Designing a minibinder for a Cohnella faecalis protein

How does a small protein hold on to a surface that mixes oily side chains, polar groups and charges of both signs? It must cover the nonpolar parts without stranding polar groups away from water. That is the problem at this mostly helical site on the DUF2019 domain-containing protein of Cohnella faecalis.

The target sequence: MRVIGADTLELVQKQINDFIDAAIQHGECTEIGNSKLGNKFYKKIMMSSEVIKSSEKGKEVFLELMKHPNISVRLWSASFAYQNNPIEAEQVLQDIIGIKKSLVSFTAEITLNELKSGRLLM

The starting binder, 70 residues long: ESVVAKARRLLRSEKIRRGFDEYFRRLDESFIRKLPPEGQELFNDMRSLAREQGRTVAEVFRELLREADR

Computed backbone of the complex, before any changes:
């Protein structure tokens, strides 16, 4: 049996911090067209999200991060929140889609279409 | 053939469109490399236009989607 306590909470908090950082940097890479670096941060988003999803409060983490000031953090957290909270997550993605002069808004459009079609499961 | 006409023809292909969508969502060039040659050629055309216009490939693709739907 694994020991659960301060170390487990610290590991989850580290993954939340890593998720936020990677989502911010993925969004920056999207805006400037740096695909090589952006894919590195995509992989970090995916790795951190797996830990968050399996944590006790993971669903609540993504719901809270849908209110983050950074557009890309909101996009990725809404993507992971969609399965369990589709109305709320779609609203966040629609709000991002409406942002002019951002390529992250294009990523949100692609993401929402794929989620609604069922082709994308997160 | 113009890049717009090529885009209009090729982006009707679900395989090509999904590859581009996954590339732009993940920023993962393997999704371009997996495309049929015509899809890779379209991506390279977009890259060339982006260079000429001082824009990102994503900006070019978004504009081509709008023009292709006309």
């Amino acid at each position: 049996m694994r020991v659960i306590g301060a170390d487990t909470l610290e590991l989850v908090q580290k993954q939340i911090n890593d998720f936020i950082d990677a989502a911010i940097q993925h969004g920056e890479c999207t805006e400037i067209g740096n695909s090589k670096l952006g894919n590195k941060f995509y992989k970090k988003i995916m790795m951190s999200s797996e830990v968050i999803k399996s944590s006790e409060k993971g669903k609540e983490v993504f719901l809270e991060l849908m209110k983050h000031p950074n557009i890309s953090v909101r996009l990725w957290s809404a993507s992971f929140a969609y399965q369990n909270n589709p109305i709320e997550a779609e609203q966040v993605l629609q709000d991002i889609i409406g942002i002019k002069k951002s390529l992250v808004s294009f990523t949100a459009e692609i993401t929402l279409n794929e989620l609604k079609s069922g082709r994308l499961l997160m | 053939e113009s890049v717009v006409a090529k885009a209009r023809r090729l982006l009707r292909s679900e395989k090509i469109r999904r590859g581009f969508d996954e590339y732009f969502r993940r920023l993962d060039e393997s999704f371009i490399r997996k495309l049929p040659p015509e899809g890779q050629e379209l991506f390279n055309d977009m890259r060339s236009l982006a260079r000429e216009q001082g824009r990102t490939v994503a900006e070019v693709f978004r504009e081509l989607l709008r023009e292709a739907d006309r």

All structures and outcomes here are computed, and none has been tested by experiment.

Initially, the binder's second helix reaches target Ile110, Glu114 and Arg119, the following loop lies by target Ser35 and Asn39, and its fifth helix covers target Leu103 and Phe106. Mutations are always in the binder. Each variant is compared with the parent sequence, the best design so far, and its mutations carry forward only if it improves on that parent.

How would you characterise the effect of L27Q with E41D?

Prediction: Unfavourable; binding is expected to suffer. In the binder's loop, Leu27 nestles against target His26, Cys29, Ser35 and Gly38. Glutamine gains hydrogen bonds to target His26 and Thr30 but loses Cys29, and those bonds may not repay the cost of shedding water. Binder position 41 has no lasting contact either way.

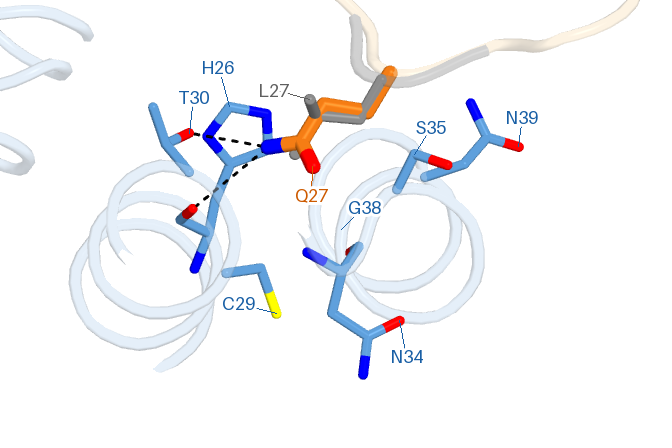
L27Q near target His26, Cys29 and Thr30, with the old side chain gray, the new one orange and target residues blue. In every panel, a dashed line is a polar contact in that particular model; the description keeps to bonds found in a majority of the models.

Could you say whether A58W with F61V is a favourable change?

Prediction: Neutral, with about the same modelled binding. On the fifth helix, position 58 trades target Leu103 for Gly33 and Ser35, while position 61 gives up target Phe106. Binder Phe24 newly meets target Thr30, Leu103 and Thr107, so gains may offset losses. The parent sequence stays.

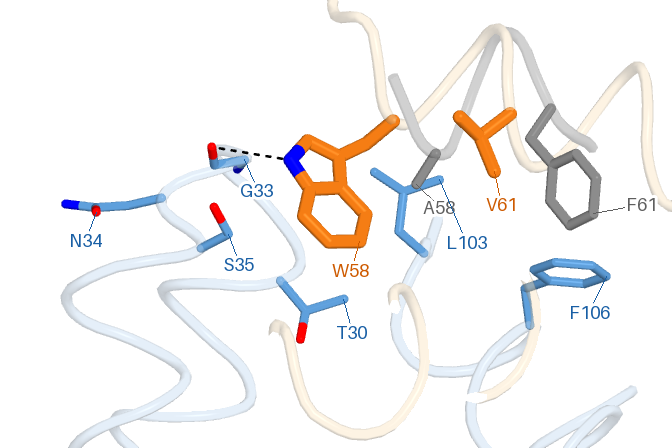
A58W and F61V with target Gly33, Ser35, Leu103 and Phe106.

Is it correct that the variant with E14N, R18E and T56V outperforms the parent sequence?

Prediction: Yes, it is predicted to bind better, and it becomes the parent. Binder Arg18 pairs with target Glu114 but sits beside the positive Arg119. Glu18 instead forms a salt bridge with that arginine, while binder Arg25 takes up Glu114. Binder Val56 keeps threonine's contacts with target Ile32, Gly33 and Leu103, and Asn14 has no stable partner. Charge matching is a plausible cause, though no mutation is tested alone.

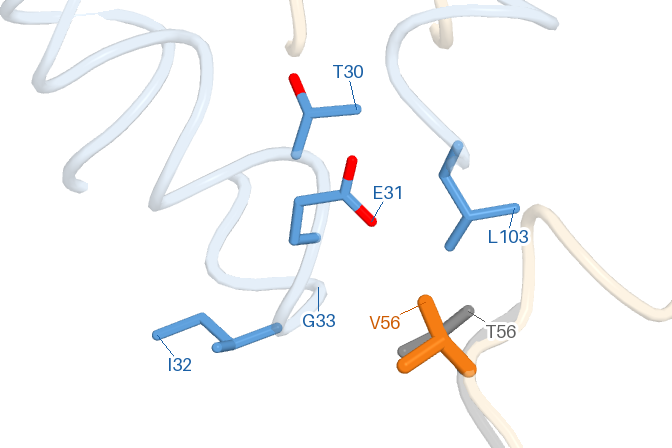
T56V beside target Ile32, Gly33 and Leu103.

How do R25E, L65Y and R66N affect the binder relative to this parent?

Prediction: It probably underperforms by a wide margin, and no reliable bound arrangement emerges. Binder Arg25 lies against target Thr111 and Leu120 and pairs with Glu114, which glutamate would presumably repel. Binder Leu65, touching target Phe106, and the unengaged Arg66 also change, so the cause may be shared.

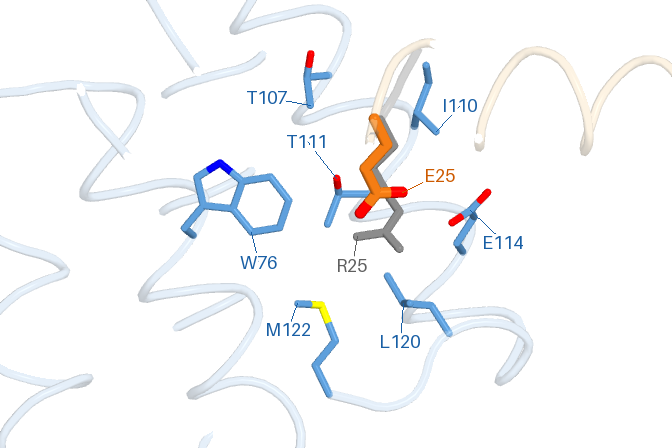
R25E laid onto the earlier design's pose, near target Thr111, Glu114 and Leu120.

Do R26I and L27Y give a better binder, a worse one or an equivalent?

Prediction: A far worse binder in the model, with no dependable placement. Isoleucine cannot reproduce the side-chain hydrogen bond from binder Arg26 to target Tyr42, and tyrosine may be too large for Leu27's place beside target Gly38.

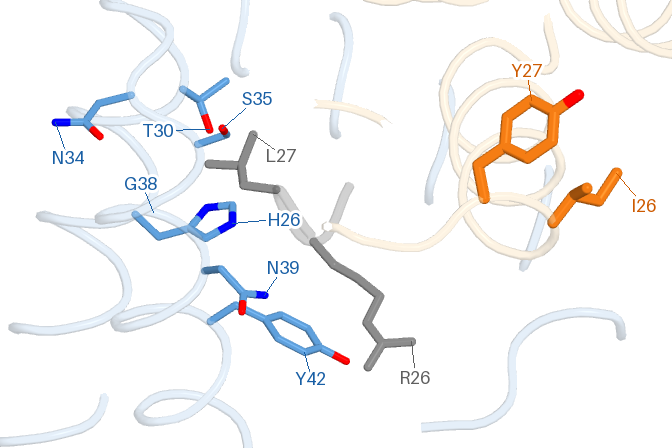
R26I and L27Y overlaid on the earlier pose, with target His26, Gly38 and Tyr42.

What effect do E22A and R62Y have on binding?

Prediction: Strongly unfavourable; computed binding suffers. Alanine removes a negative charge near target Glu114, which looks helpful. However, binder Tyr62 keeps only the contact with target Phe106, losing arginine's hydrogen bonds to Ser105 and the Ser102 backbone. That loss may outweigh any relief.

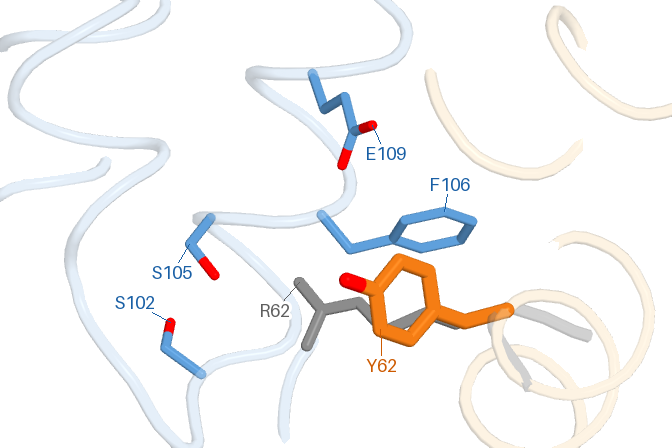
R62Y beside target Ser102, Ser105 and Phe106.

Would you call D21N, L65E and R66Y a favourable combination?

Prediction: No, it is modelled as highly unfavourable, without a trustworthy complex. Replacing binder Asp21 removes a charge near target Glu114, but Glu65 puts one where leucine meets target Phe106, probably a poor match for an aromatic face. Binder Arg66 has no regular contact to lose.

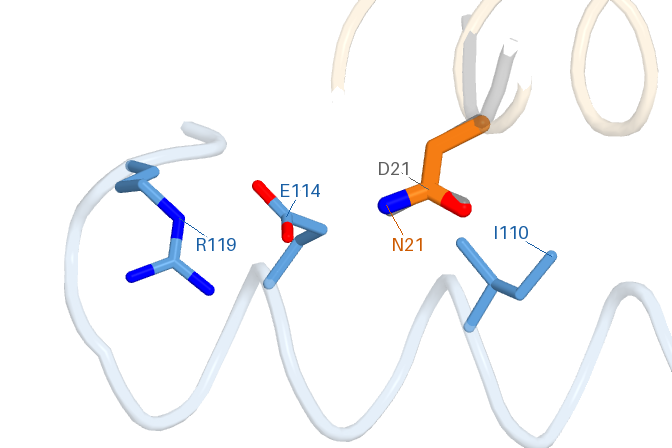
D21N near target Ile110, Glu114 and Arg119.

Is it fair to say that R25I, L27I and A58M together beat the parent sequence?

Prediction: No, the variant is expected to underperform badly. Binder Ile25 keeps its backbone hydrogen bond to target His26 and touches Ile110, but loses Thr111, Leu120 and the Glu114 salt bridge. Binder Ile27 stays engaged, though nearby Asp28 and Glu29 lose their contacts. The wider reach of Met58, over target Leu103, Phe106 and Thr107, apparently cannot compensate.

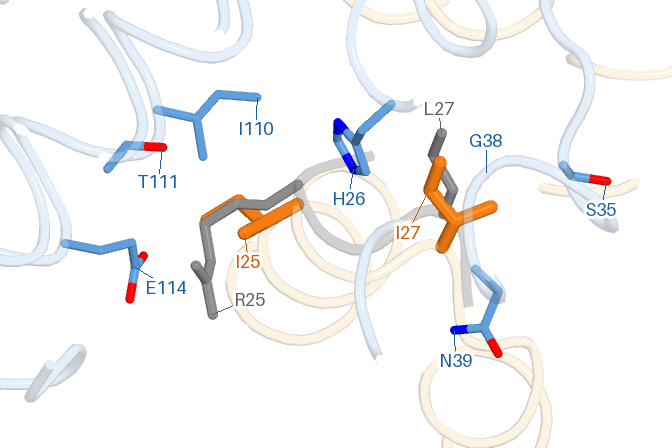
R25I and L27I with target His26, Asn39, Ile110 and Glu114.

How does a variant with E22M, R26K and R62E compare with the parent?

Prediction: It probably falls far short, and its position on the target is uncertain. Methionine removes a charge near target Glu114 and lysine preserves the charge at 26, but glutamate cannot donate binder Arg62's hydrogen bonds to target Ser102 and Ser105. Positions 22 and 62 again change together, leaving their effects entangled.

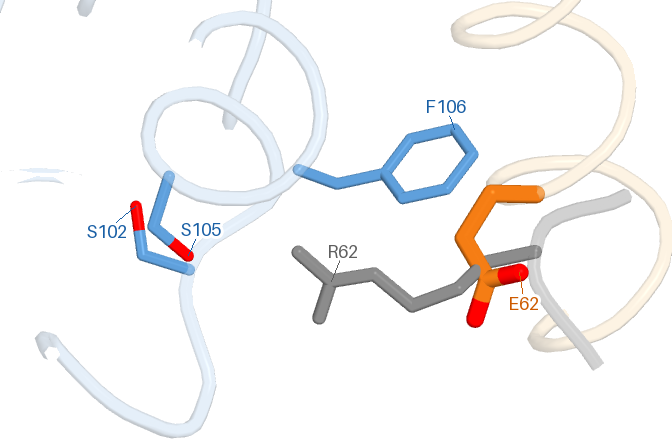
R62E with target Ser102, Ser105 and Phe106.

Is E22T with R25G better, worse or equivalent?

Prediction: A much worse binder is expected, with no convincing fit. Glycine removes the side chain that reaches target Thr111, Glu114 and Leu120. Both glycine and threonine also favour helices less than the residues they replace, so the binder's second helix may loosen.

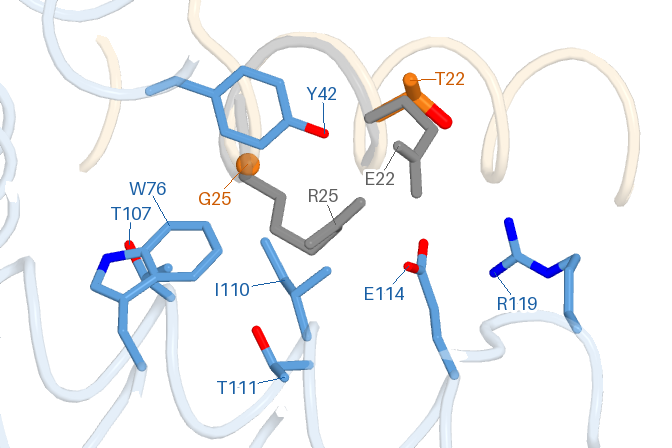
E22T and R25G placed on the earlier pose, near target Thr111, Glu114 and Arg119.

How would you describe the effect of E18K with E59R?

Prediction: Very unfavourable for modelled binding; no clear docking emerges. Lysine would turn the salt bridge between binder Glu18 and target Arg119 into a meeting of like charges. Binder Glu59, which rests on target Leu103, reverses charge too and may contribute.

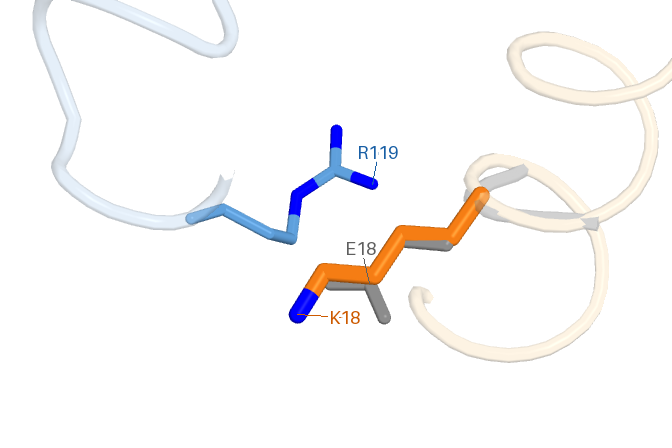
E18K superimposed on the earlier pose, beside target Arg119.

Can you tell whether D21L with R26S is favourable?

Prediction: Yes, computed binding improves, and both mutations join the parent sequence. Binder Leu21 keeps the contact with target Ile110, offering it a nonpolar partner while removing a negative charge near Glu114. Binder Ser26 retains the backbone hydrogen bond to target Asn39 and still touches Tyr42, without arginine's hydrogen bond to it. Binder Arg25 loses its Glu114 salt bridge, which therefore seems dispensable. Either mutation could supply the gain.

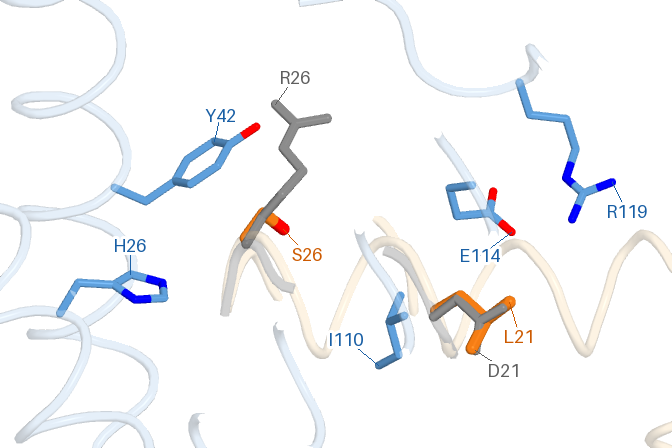
D21L and R26S with target Tyr42, Ile110 and Glu114.

Is it true that E18R, R25L and A58L improve on this parent?

Prediction: No, predicted binding is far poorer, and the binder shifts. Its Arg18 pairs with target Glu114 but again approaches Arg119. Binder Leu25 keeps only the backbone bond, losing target Ile110, Thr111 and Leu120, while Leu58 touches target Leu103 as alanine does. Repulsion and lost packing may both matter.

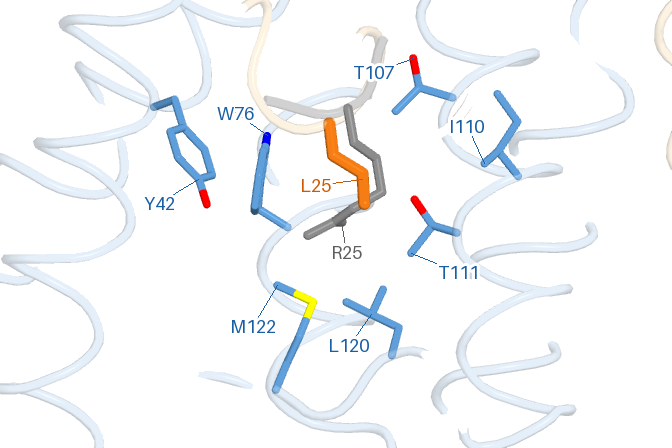
R25L near target Ile110, Thr111 and Leu120.

How does the binder fare with L27G and F61Y?

Prediction: It probably underperforms the parent severely. Binder Gly27 merely grazes target Ser35, where leucine also covers His26, Gly38 and Asn39. Position 61 moves from target Phe106 to Ile110, and the displaced binder loses its Arg119 salt bridge and Leu21's packing. Removing the loop's leucine may let it slide.

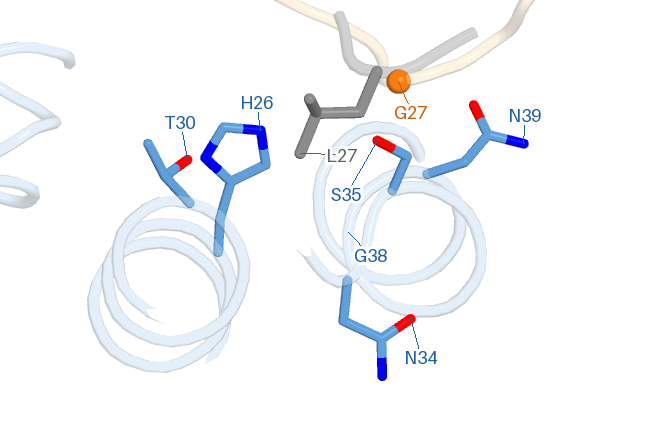
L27G among target His26, Ser35, Gly38 and Asn39.

Do N14P and F61Y leave the binder better, worse or equivalent?

Prediction: Far worse, as modelled. Binder Tyr61 loses phenylalanine's contact with target Phe106, perhaps because the added hydroxyl fits poorly. Position 14 has no persistent contact before or after, but proline could disturb the second helix in ways the contacts do not reveal.

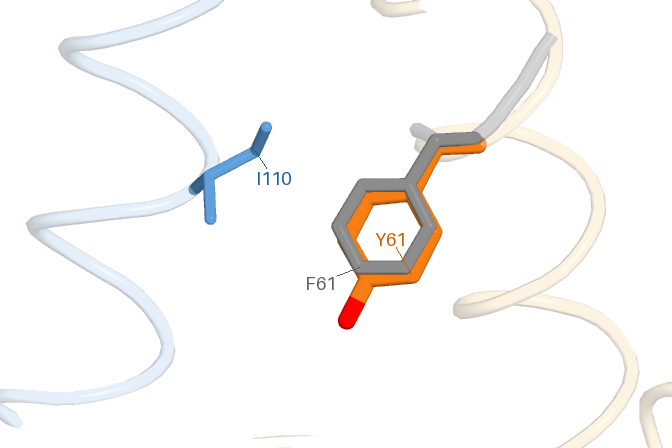
F61Y near target Ile110, with the old binder laid onto the new pose.

What do F24L, R25H and R66F do to binding?

Prediction: They are sharply unfavourable in the model, which finds no secure placement. Histidine probably lacks binder Arg25's reach, and phenylalanine cannot keep the salt bridge that binder Arg66 makes with target Glu109 in this parent. Binder Phe24 only brushes target Thr107 and Ile110, so its role is unclear.

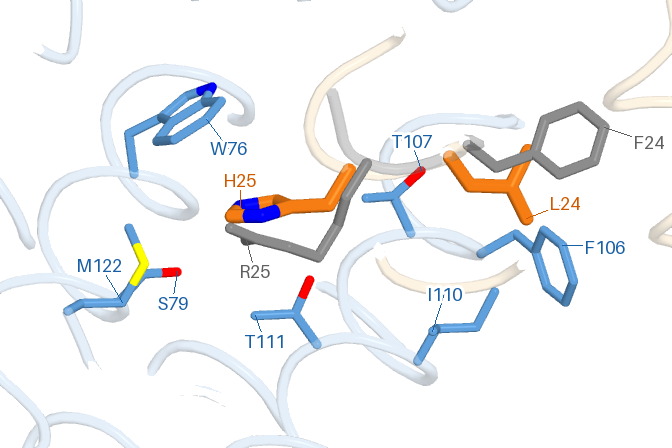
F24L and R25H with target Thr107, Ile110 and Thr111.

Would you judge F24L, R25S and L27Y favourable?

Prediction: No, binding is expected to be far worse, with no well-defined complex. Beside the lightly engaged position 24, serine is probably too short to replace arginine against target Thr111 and Leu120, and tyrosine may crowd the loop's site near target Gly38.

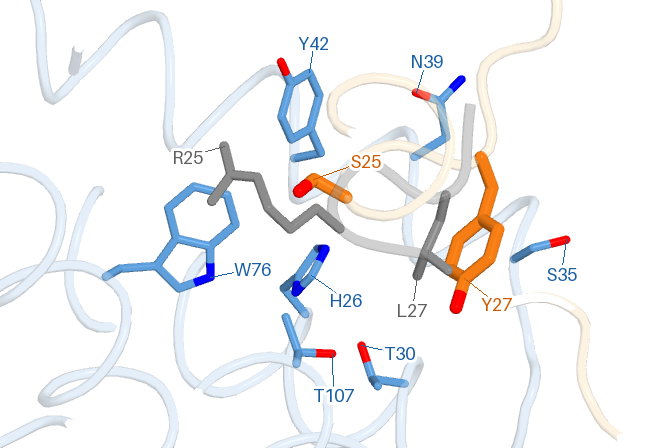
R25S and L27Y with target His26, Ser35 and Asn39.

The best design overall carries E14N, R18E, D21L, R26S and T56V. It is predicted to bind better than the start, through a confidently modelled interface.

Its sequence: ESVVAKARRLLRSNKIREGFLEYFRSLDESFIRKLPPEGQELFNDMRSLAREQGRVVAEVFRELLREADR

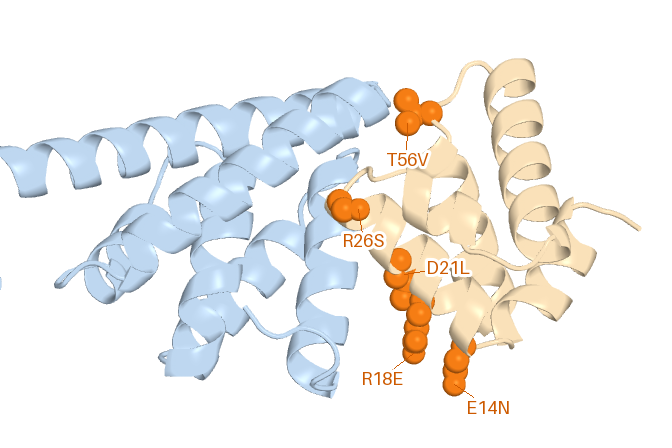
The final complex, with the target pale blue, the binder pale orange and side chains that differ from the start as orange spheres.

What, then, does this target want? On the binder's second helix, the predictions favour glutamate at 18 opposite target Arg119, leucine at 21 against target Ile110, and a long arginine at 25 across target Ile110, Thr111 and Leu120. Position 26 bonds through its backbone and can be as small as serine, while the loop prefers leucine at 27.

Further along, they favour binder Val56 and Ala58 by target Leu103, nonpolar Phe61 and Leu65 around target Phe106, and arginines at 62 and 66 for the target's Ser102 backbone and Glu109. Valine at 61 is tolerated alongside tryptophan at 58. Because the mutations come in groups, each preference is an inference, but the predictions argue against replacing binder Arg25, Leu27 or Arg62, or placing a positive charge at 18, tyrosine at 61 or a negative charge at 65.